Scientist: The target is an RNase H type-1 domain-containing protein from Arabidopsis, with this sequence: MGWCITVVHNTKWKAPPDTHIKCNYDAGFNVQNLDSTARWIIRNHDGIAQHWGSLQLDNTSTPLEAETKALLAALQQTWIRGYRRVIMEGDCETLTNLVSGSSSHNHLANLLDDIRIWAKKFSNVQFSFVRRGGNKVAHELAKLGCNSTCFYSDSCTLPIWLHQHYCNDFG

The starting minibinder is: MSKRERTLYRMLRIAAKEKKNAKKAFKEMKKEAKSKAFLKILKKLEKQHKEEIKRIKKKLRKLLAQ

Here is the predicted structure of the unmutated complex.
Amino acid sequence: MGWCITVVHNTKWKAPPDTHIKCNYDAGFNVQNLDSTARWIIRNHDGIAQHWGSLQLDNTSTPLEAETKALLAALQQTWIRGYRRVIMEGDCETLTNLVSGSSSHNHLANLLDDIRIWAKKFSNVQFSFVRRGGNKVAHELAKLGCNSTCFYSDSCTLPIWLHQHYCNDFG
Amino acid sequence: MSKRERTLYRMLRIAAKEKKNAKKAFKEMKKEAKSKAFLKILKKLEKQHKEEIKRIKKKLRKLLAQ
Repeated sequence: MGWCITVVHNTKWKAPPDTHIKCNYDAGFNVQNLDSTARWIIRNHDGIAQHWGSLQLDNTSTPLEAETKALLAALQQTWIRGYRRVIMEGDCETLTNLVSGSSSHNHLANLLDDIRIWAKKFSNVQFSFVRRGGNKVAHELAKLGCNSTCFYSDSCTLPIWLHQHYCNDFG
Repeated sequence: MSKRERTLYRMLRIAAKEKKNAKKAFKEMKKEAKSKAFLKILKKLEKQHKEEIKRIKKKLRKLLAQ
């Protein structure tokens, strides 16, 4: 017959199947000074971190724009690390719905086009929504570079201050 | 080989793989970018990537010079 897509709103982080990796992303947005950041973490099917990072974003005026830029940066970083079967997961339902459908958005049209063009180059991309509690590790990466430096990640080690949140995702 | 040396060797192998993939990927992404915002993101990420590789190479040279 047909198939039906049912959006299941997970409250807890789940590891990807062994055919994929999962990249969780998040954006910070400061309403006072419009400073914004992108953050991401890539984990394999065992929940083992492969890469993480952060980036200070420029010329961002809304939280949705910040989240869109964070997804685009995370998608680029996932591609450059050589992953081609990926789940891109964030805690902004509006953005997840925008990128999963064919809907347009006047303000974000070119950013969404960039995401869609690059998503099509992957062997498989899924866009997933998780509630904030299941995106905690990506959120806490704000500590890496929120004081105005671009942070370079070490793909082999996690900062100690992430260990509790990282371990909580296994359980 | 020590635990520290195995970690640095793995980091070097990852960085070398990423350098090879990165050059082609950044060139293609800049060519196809539709938004000015993506071009700005790519420039920052490319700078960040080059500094990461430079830092890893410097760390390895220091280790090997001991």

Colleague: All the structures and binding outcomes we discuss are computed predictions, not measurements.

Scientist: The first mutant has valine in place of binder Ile41 and phenylalanine in place of Gln48, both in helix 2. What happens?

Colleague: Ile41 rests against target Leu55, Leu57, Lys69 and Ala73, while Gln48 hydrogen-bonds to the target's Ser54 backbone. Computed binding goes down, so the starting design remains our reference. Valine reaches only target Leu72 and Ala73, and phenylalanine meets Asn147, Thr149 and Phe151. That packing probably cannot repay the lost hydrogen bond and leucine contacts.

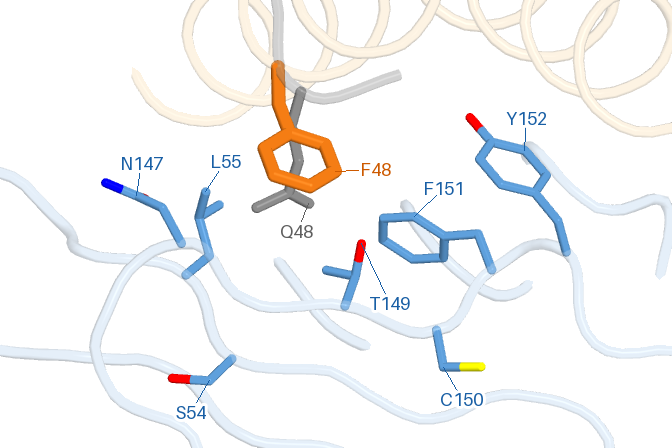
Phenylalanine (orange) in place of binder Gln48 (gray), with target residues in blue, including Ser54, Asn147, Thr149 and Phe151. Dashes in these pictures mark polar contacts in a single prediction; the description keeps to bonds found in a majority of the models.

Scientist: What about serine in place of Lys44 and isoleucine in place of Glu51, on the same helix?

Colleague: Lys44 touches target Leu55, hydrogen-bonds to the Gln56 backbone and forms a salt bridge with Asp58; Glu51 has no steady partner. The modelled interaction hardly changes, and the reference stays. Serine only grazes Leu55 and isoleucine finds no partner, suggesting that the lysine's polar contacts add little overall.

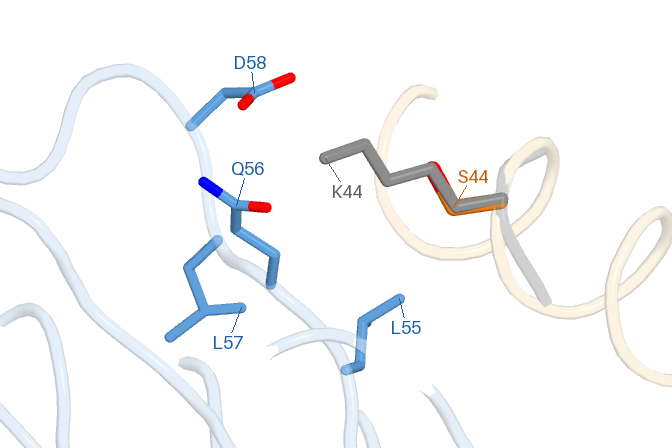
Serine in place of binder Lys44, beside target Leu55, Gln56, Leu57 and Asp58.

Scientist: And leucine in place of Glu18 in helix 1, with phenylalanine in place of His49 in helix 2?

Colleague: Glu18 forms a salt bridge with target Arg81, which His49 just brushes. The modelled interaction gets stronger, and this mutant becomes the reference. The binder shifts: Leu18 meets target Trp161, and binder Thr7 gains target Tyr166, Asp169 and Phe170. Phe49 still only brushes Arg81. Nonpolar packing on the target's aromatic C-terminal helix may explain the gain, though neither substitution is tested alone.

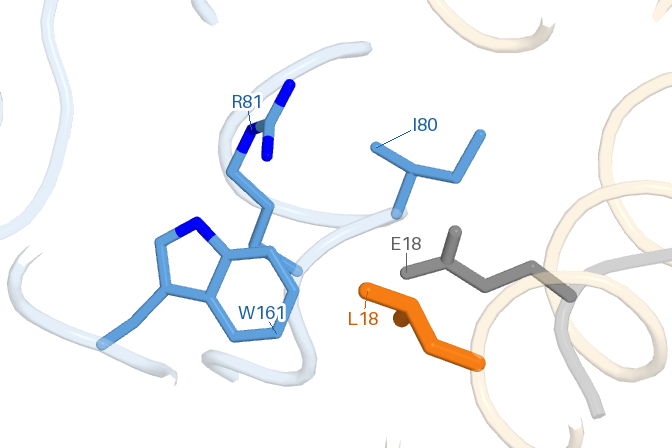
Leucine in place of binder Glu18, with target Ile80, Arg81 and Trp161.

Scientist: What follows from glutamate in place of Lys57 and alanine in place of Lys59, further along helix 2?

Colleague: Lys57 has no lasting contact, and Lys59 lies against target Thr157 and Leu158. Computed binding goes up, so both substitutions join the reference. Glu57 also lacks a partner, and Ala59 just skims target Cys156 and Leu158. Elsewhere, binder Lys3 gains target Asp169, while binder Leu8 leaves Tyr166. The local contacts don't explain the improvement.

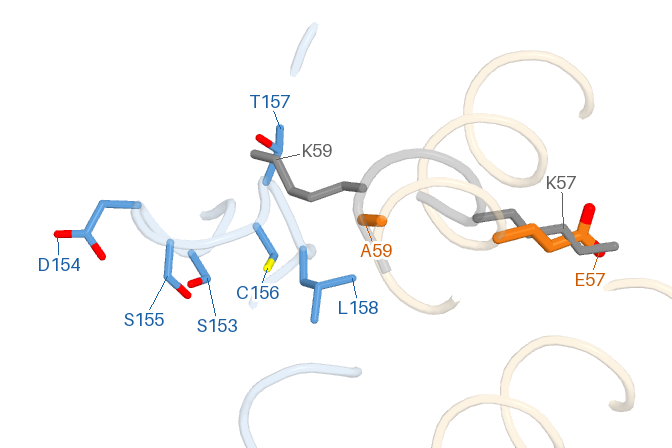
Alanine in place of binder Lys59 and glutamate in place of Lys57, with target Ser153 through Leu158.

Scientist: Suppose helix 2 takes methionine in place of Ile41 and phenylalanine in place of Leu45.

Colleague: Ile41 has its original partners, and Leu45 nestles among target Trp40, Leu55, Ala73, Gln76 and Gln77. The modelled interaction gets weaker, so neither is kept. Methionine loses target Leu57, while phenylalanine retains the leucine's neighbours. Farther away, binder Lys3 loses its packing against target Asp169 and Phe170. The altered shapes may disturb how the helices sit.

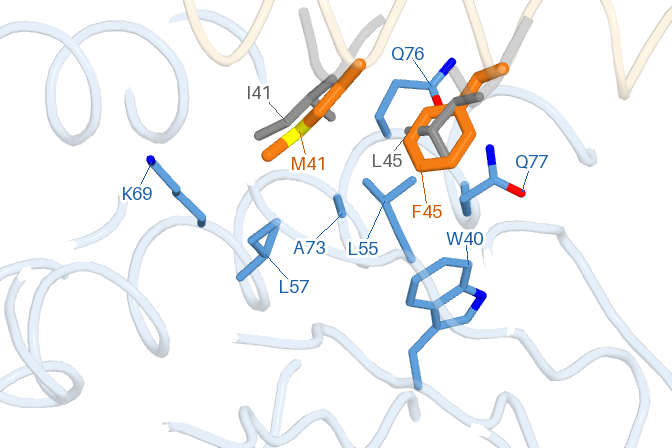
Phenylalanine in place of binder Leu45 and methionine in place of Ile41, near target Trp40, Leu55, Leu57 and Ala73.

Scientist: How does the binder fare with valine in place of Ile14 and leucine in place of Ile56?

Colleague: Ile14, in helix 1, touches target Leu162 and His165; Ile56, in helix 2, touches Pro159 and Trp161. Computed binding goes down against the reference. The shorter valine keeps only Leu162, and leucine trades Trp161 for target Leu158 and Leu162. This patch seems to depend on side-chain shape as well as hydrophobicity.

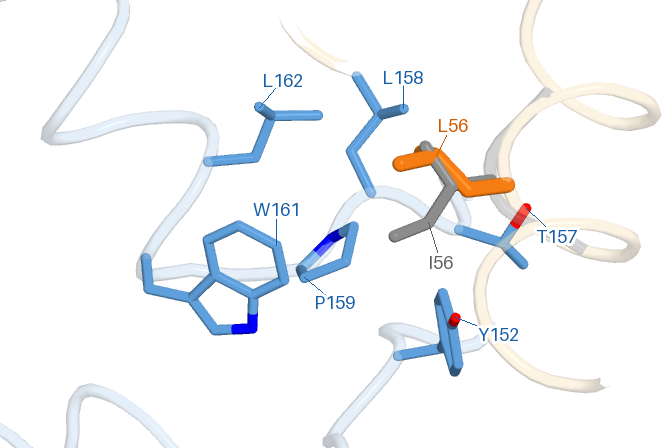
Leucine in place of binder Ile56, with target Leu158, Pro159, Trp161 and Leu162.

Scientist: What about serine in place of Phe38, early in helix 2, with methionine in place of Ile41?

Colleague: Phe38 lies against target Leu72, Gln76 and Asp114, next to Ile41's patch around Leu55 and Leu57. The modelled interaction gets much weaker. The binder shifts, serine hydrogen-bonds to Asp114 but loses Leu72 and Gln76, and methionine leaves Leu55 and Leu57. A small polar group probably cannot replace the ring's packing.

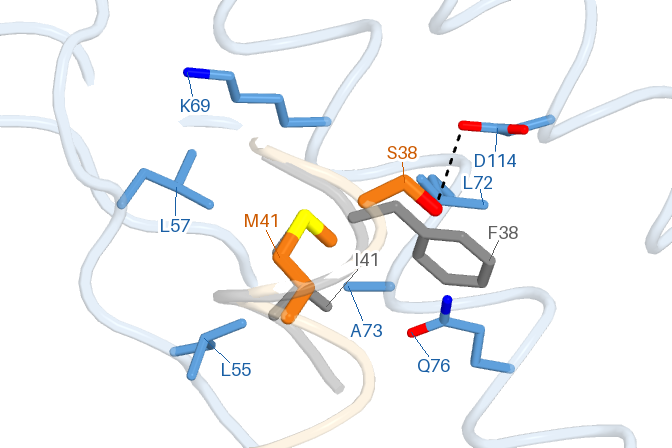
Methionine in place of binder Ile41 and serine in place of Phe38, near target Leu55, Leu57, Leu72 and Asp114.

Scientist: And if serine in place of Phe38 comes with phenylalanine in place of Leu45?

Colleague: In the reference, both touch target Gln76, with Phe38 also on Leu72 and Leu45 reaching Trp40, Leu55 and Ala73. Computed binding goes down sharply. Serine again holds only target Asp114, and Phe45 exchanges Trp40, Leu55 and Ala73 for Ile80. Both Ser38 mutants fare worse than the one combining Met41 and Phe45, which suggests that the ring at 38 matters.

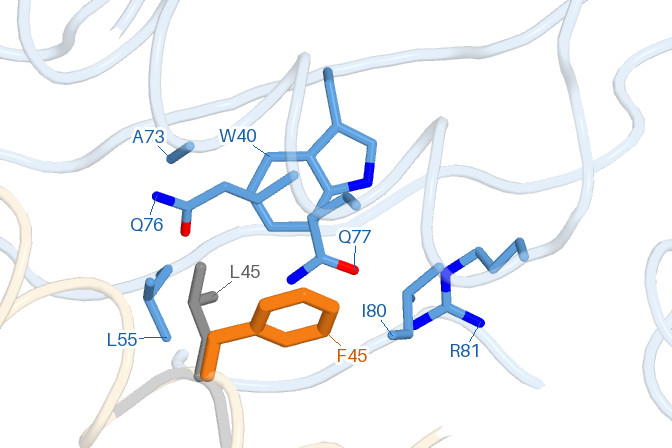
Phenylalanine in place of binder Leu45, with target Trp40, Leu55, Gln76 and Ile80.

Scientist: What do valine in place of Met29 and valine in place of Arg55 do to the binder?

Colleague: Met29, in helix 1, reaches target Gln76, Trp79 and Trp118; Arg55, in helix 2, merely skims Ser148 and Tyr152. The modelled interaction becomes far weaker. Val29 retains only Trp118, and Val55 has no steady contact. Methionine's long, flexible chain likely spans the tryptophans in a way valine cannot, though the arginine's loss may contribute.

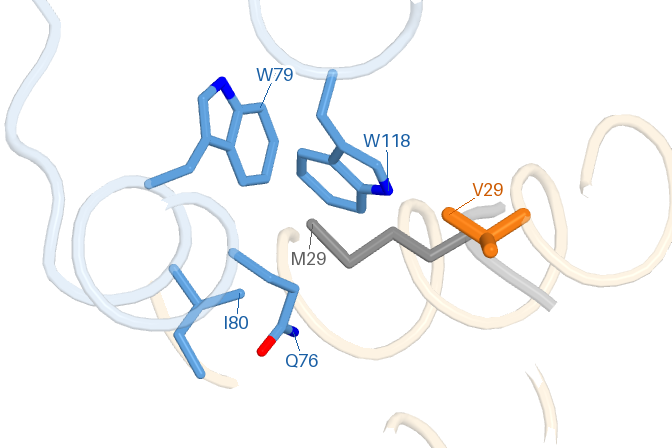
Valine in place of binder Met29, beside target Gln76, Trp79, Ile80 and Trp118.

Scientist: Consider phenylalanine in place of Lys3 in helix 1 and glutamine in place of Leu42 in helix 2.

Colleague: Lys3 lies along target Asp169 and Phe170 and hydrogen-bonds to the Asp169 backbone; Leu42 touches Gln76. Computed binding goes down. In a shifted pose, Phe3 has no stable partner, binder Thr7 loses target Tyr166 and Asp169, and Gln42 hydrogen-bonds to Gln76 through its backbone. Lysine may help tether helix 1 near the acidic residue.

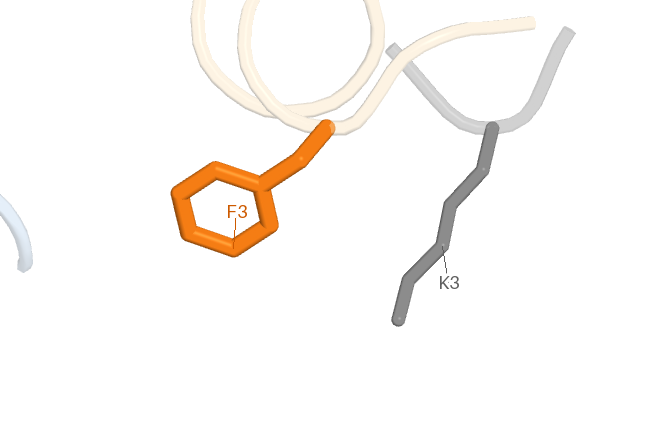
Phenylalanine in place of binder Lys3, with the old binder overlaid on the new pose and no target residue near enough to draw.

Scientist: What about methionine in place of Lys3, together with methionine in place of Leu60?

Colleague: Lys3 holds target Asp169 and Phe170, and Leu60, late in helix 2, touches target Leu158. Here the modelled interaction gets weaker than the reference's. Neither methionine settles against the target, and Thr7 loses the same partners as before. That fits the tether idea, although both Lys3 mutants carry a second substitution.

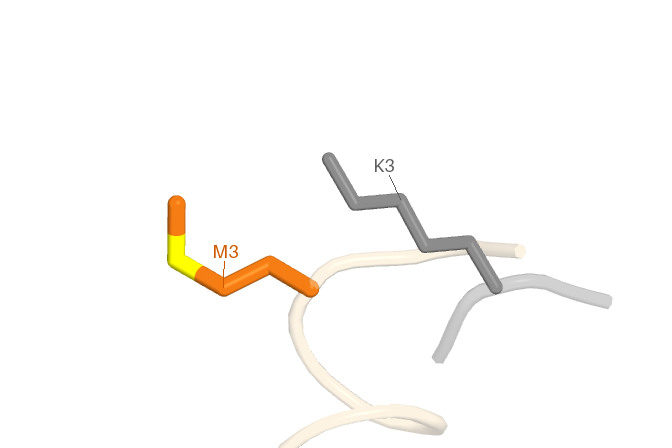
Methionine in place of binder Lys3, with the old binder overlaid on the new pose and no target residue within drawing range.

Scientist: And asparagine in place of Lys34, in the binder's loop, with leucine in place of Ala59?

Colleague: Lys34 leans on target Asp113, Asp114 and Ile117, and its backbone hydrogen-bonds to Asp114; Ala59 skims Cys156 and Leu158. Computed binding stays about level, and the reference stands. Asparagine keeps the backbone bond and adds another hydrogen bond to Asp114, while leucine covers target Cys156 through Leu158. These gains may offset the lost lysine packing.

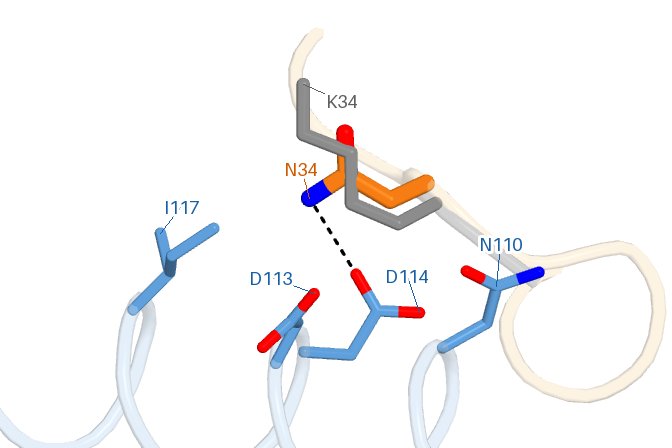
Asparagine in place of binder Lys34, near target Asn110, Asp113, Asp114 and Ile117.

Scientist: What happens with lysine in place of Glu28 in helix 1 and phenylalanine in place of Leu45?

Colleague: Glu28 touches target Trp118 and forms a salt bridge with Lys121; Leu45 sits by target Trp40 and Leu55. Computed binding goes down a long way. Lys28 puts a positive charge beside Lys121, and Phe45 leaves Trp40 and Leu55 for Ile80. Repulsion plausibly compounds a poor fit of the ring.

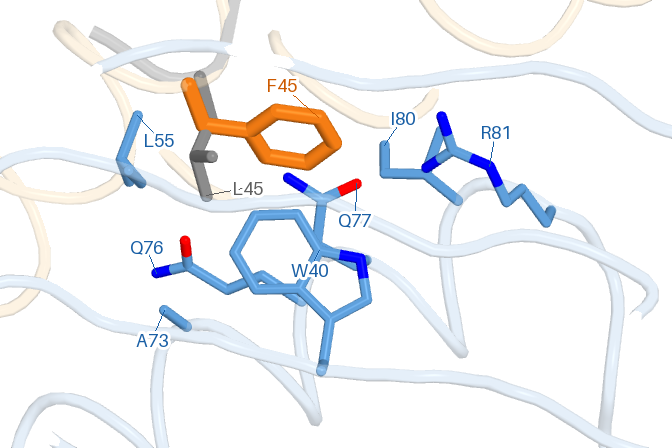
Phenylalanine in place of binder Leu45, with target Trp40, Leu55, Gln77 and Ile80.

Scientist: How about aspartate in place of Glu28, with asparagine in place of Lys34?

Colleague: Glu28 pairs with target Lys121 beside Trp118, and Lys34 lies over Asp113, Asp114 and Ile117. The modelled interaction is essentially unchanged, so the reference holds. Aspartate loses the salt bridge and only grazes Trp118, while asparagine again hydrogen-bonds to Asp114. The bridge appears dispensable here, so avoiding a like charge may matter more.

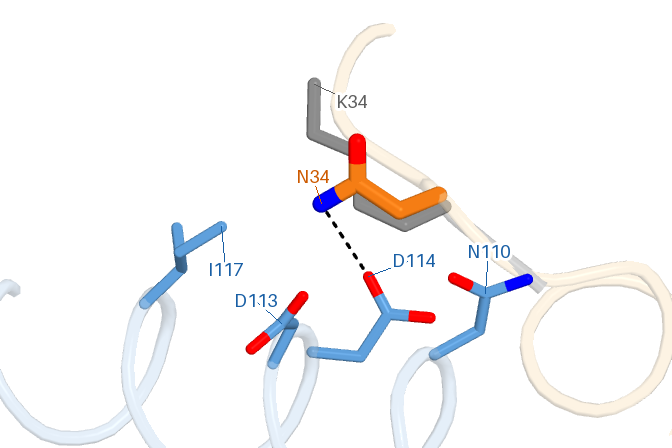
Asparagine in place of binder Lys34, with target Asn110, Asp113, Asp114 and Ile117.

Scientist: Suppose the binder has asparagine in place of Leu18 and phenylalanine in place of Leu45.

Colleague: Leu18 rests on target Trp161, and Leu45 on the patch around Trp40 and Leu55. The modelled interaction gets far weaker. The binder moves, Asn18 just brushes target Tyr152, and Phe45 again turns to Ile80. Losing nonpolar packing at two separate sites is the likely cause.

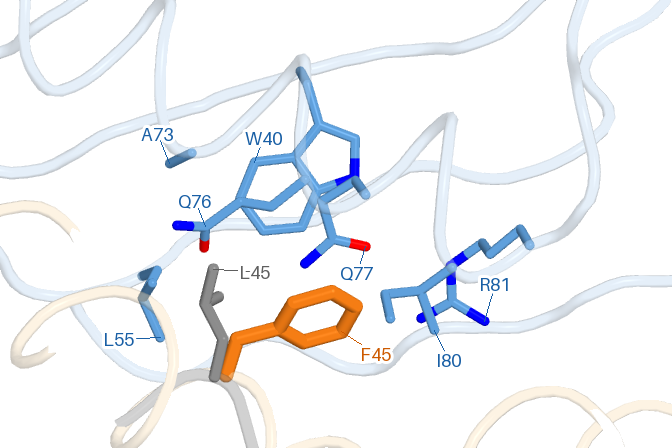
Phenylalanine in place of binder Leu45, shown with target Trp40, Leu55, Ala73 and Ile80.

Scientist: And glutamate in place of Lys34, with tyrosine in place of Phe49?

Colleague: Lys34 sits against target Asp113, Asp114 and Ile117, and in this reference Phe49 touches target Ile80. Computed binding goes down steeply. The pose changes, Glu34 keeps only Ile117 and loses the backbone hydrogen bond, and Tyr49 meets target Arg81. Since neutral asparagine is tolerated at 34, repulsion from the aspartates is a reasonable inference, though tyrosine may share the blame.

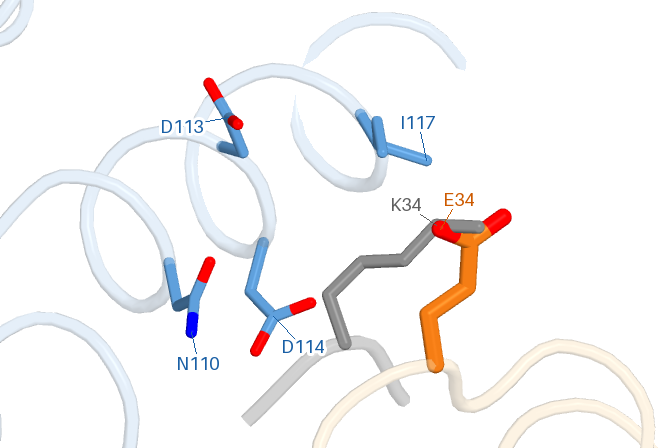
Glutamate in place of binder Lys34, near target Asn110, Asp113, Asp114 and Ile117.

Scientist: Which design comes out best overall?

Colleague: The reference carrying Leu18, Phe49, Glu57 and Ala59, whose modelled interaction is much stronger than the starting design's and whose interface is confidently predicted: MSKRERTLYRMLRIAAKLKKNAKKAFKEMKKEAKSKAFLKILKKLEKQFKEEIKRIEKALRKLLAQ

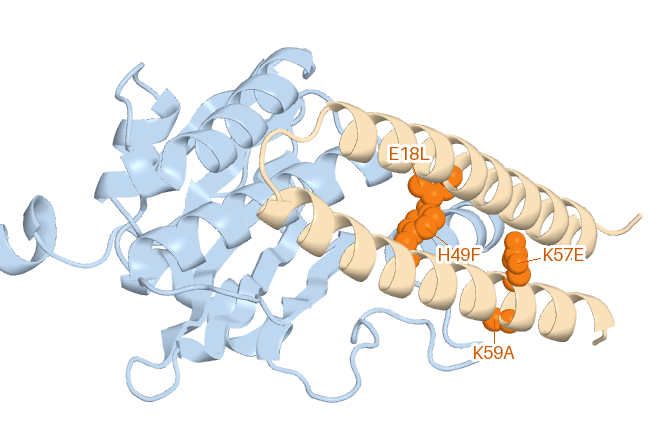
The final complex, with the target pale blue, the binder pale orange and side chains that differ from the start as orange spheres.

Scientist: So what does this target want from a binder?

Colleague: The predictions favor well-fitted nonpolar side chains, though paired substitutions leave individual roles inferred. Centrally, that means a long Met29 between target Trp79 and Trp118, an aromatic Phe38 on target Leu72, and aliphatic Ile41 and Leu45 around target Leu55 and Ala73. Binder Ile14, Leu18, Ile56 and Leu60 cover the target's stretch from Leu158 to His165, while Lys3 and Thr7 offer hydrogen bonds to target Asp169.

They also favor lysine or asparagine at binder position 34 and an acidic residue at 28. They argue against reversing either charge, shrinking 29 or 38, putting phenylalanine at 45, or making 18 polar or 3 nonpolar.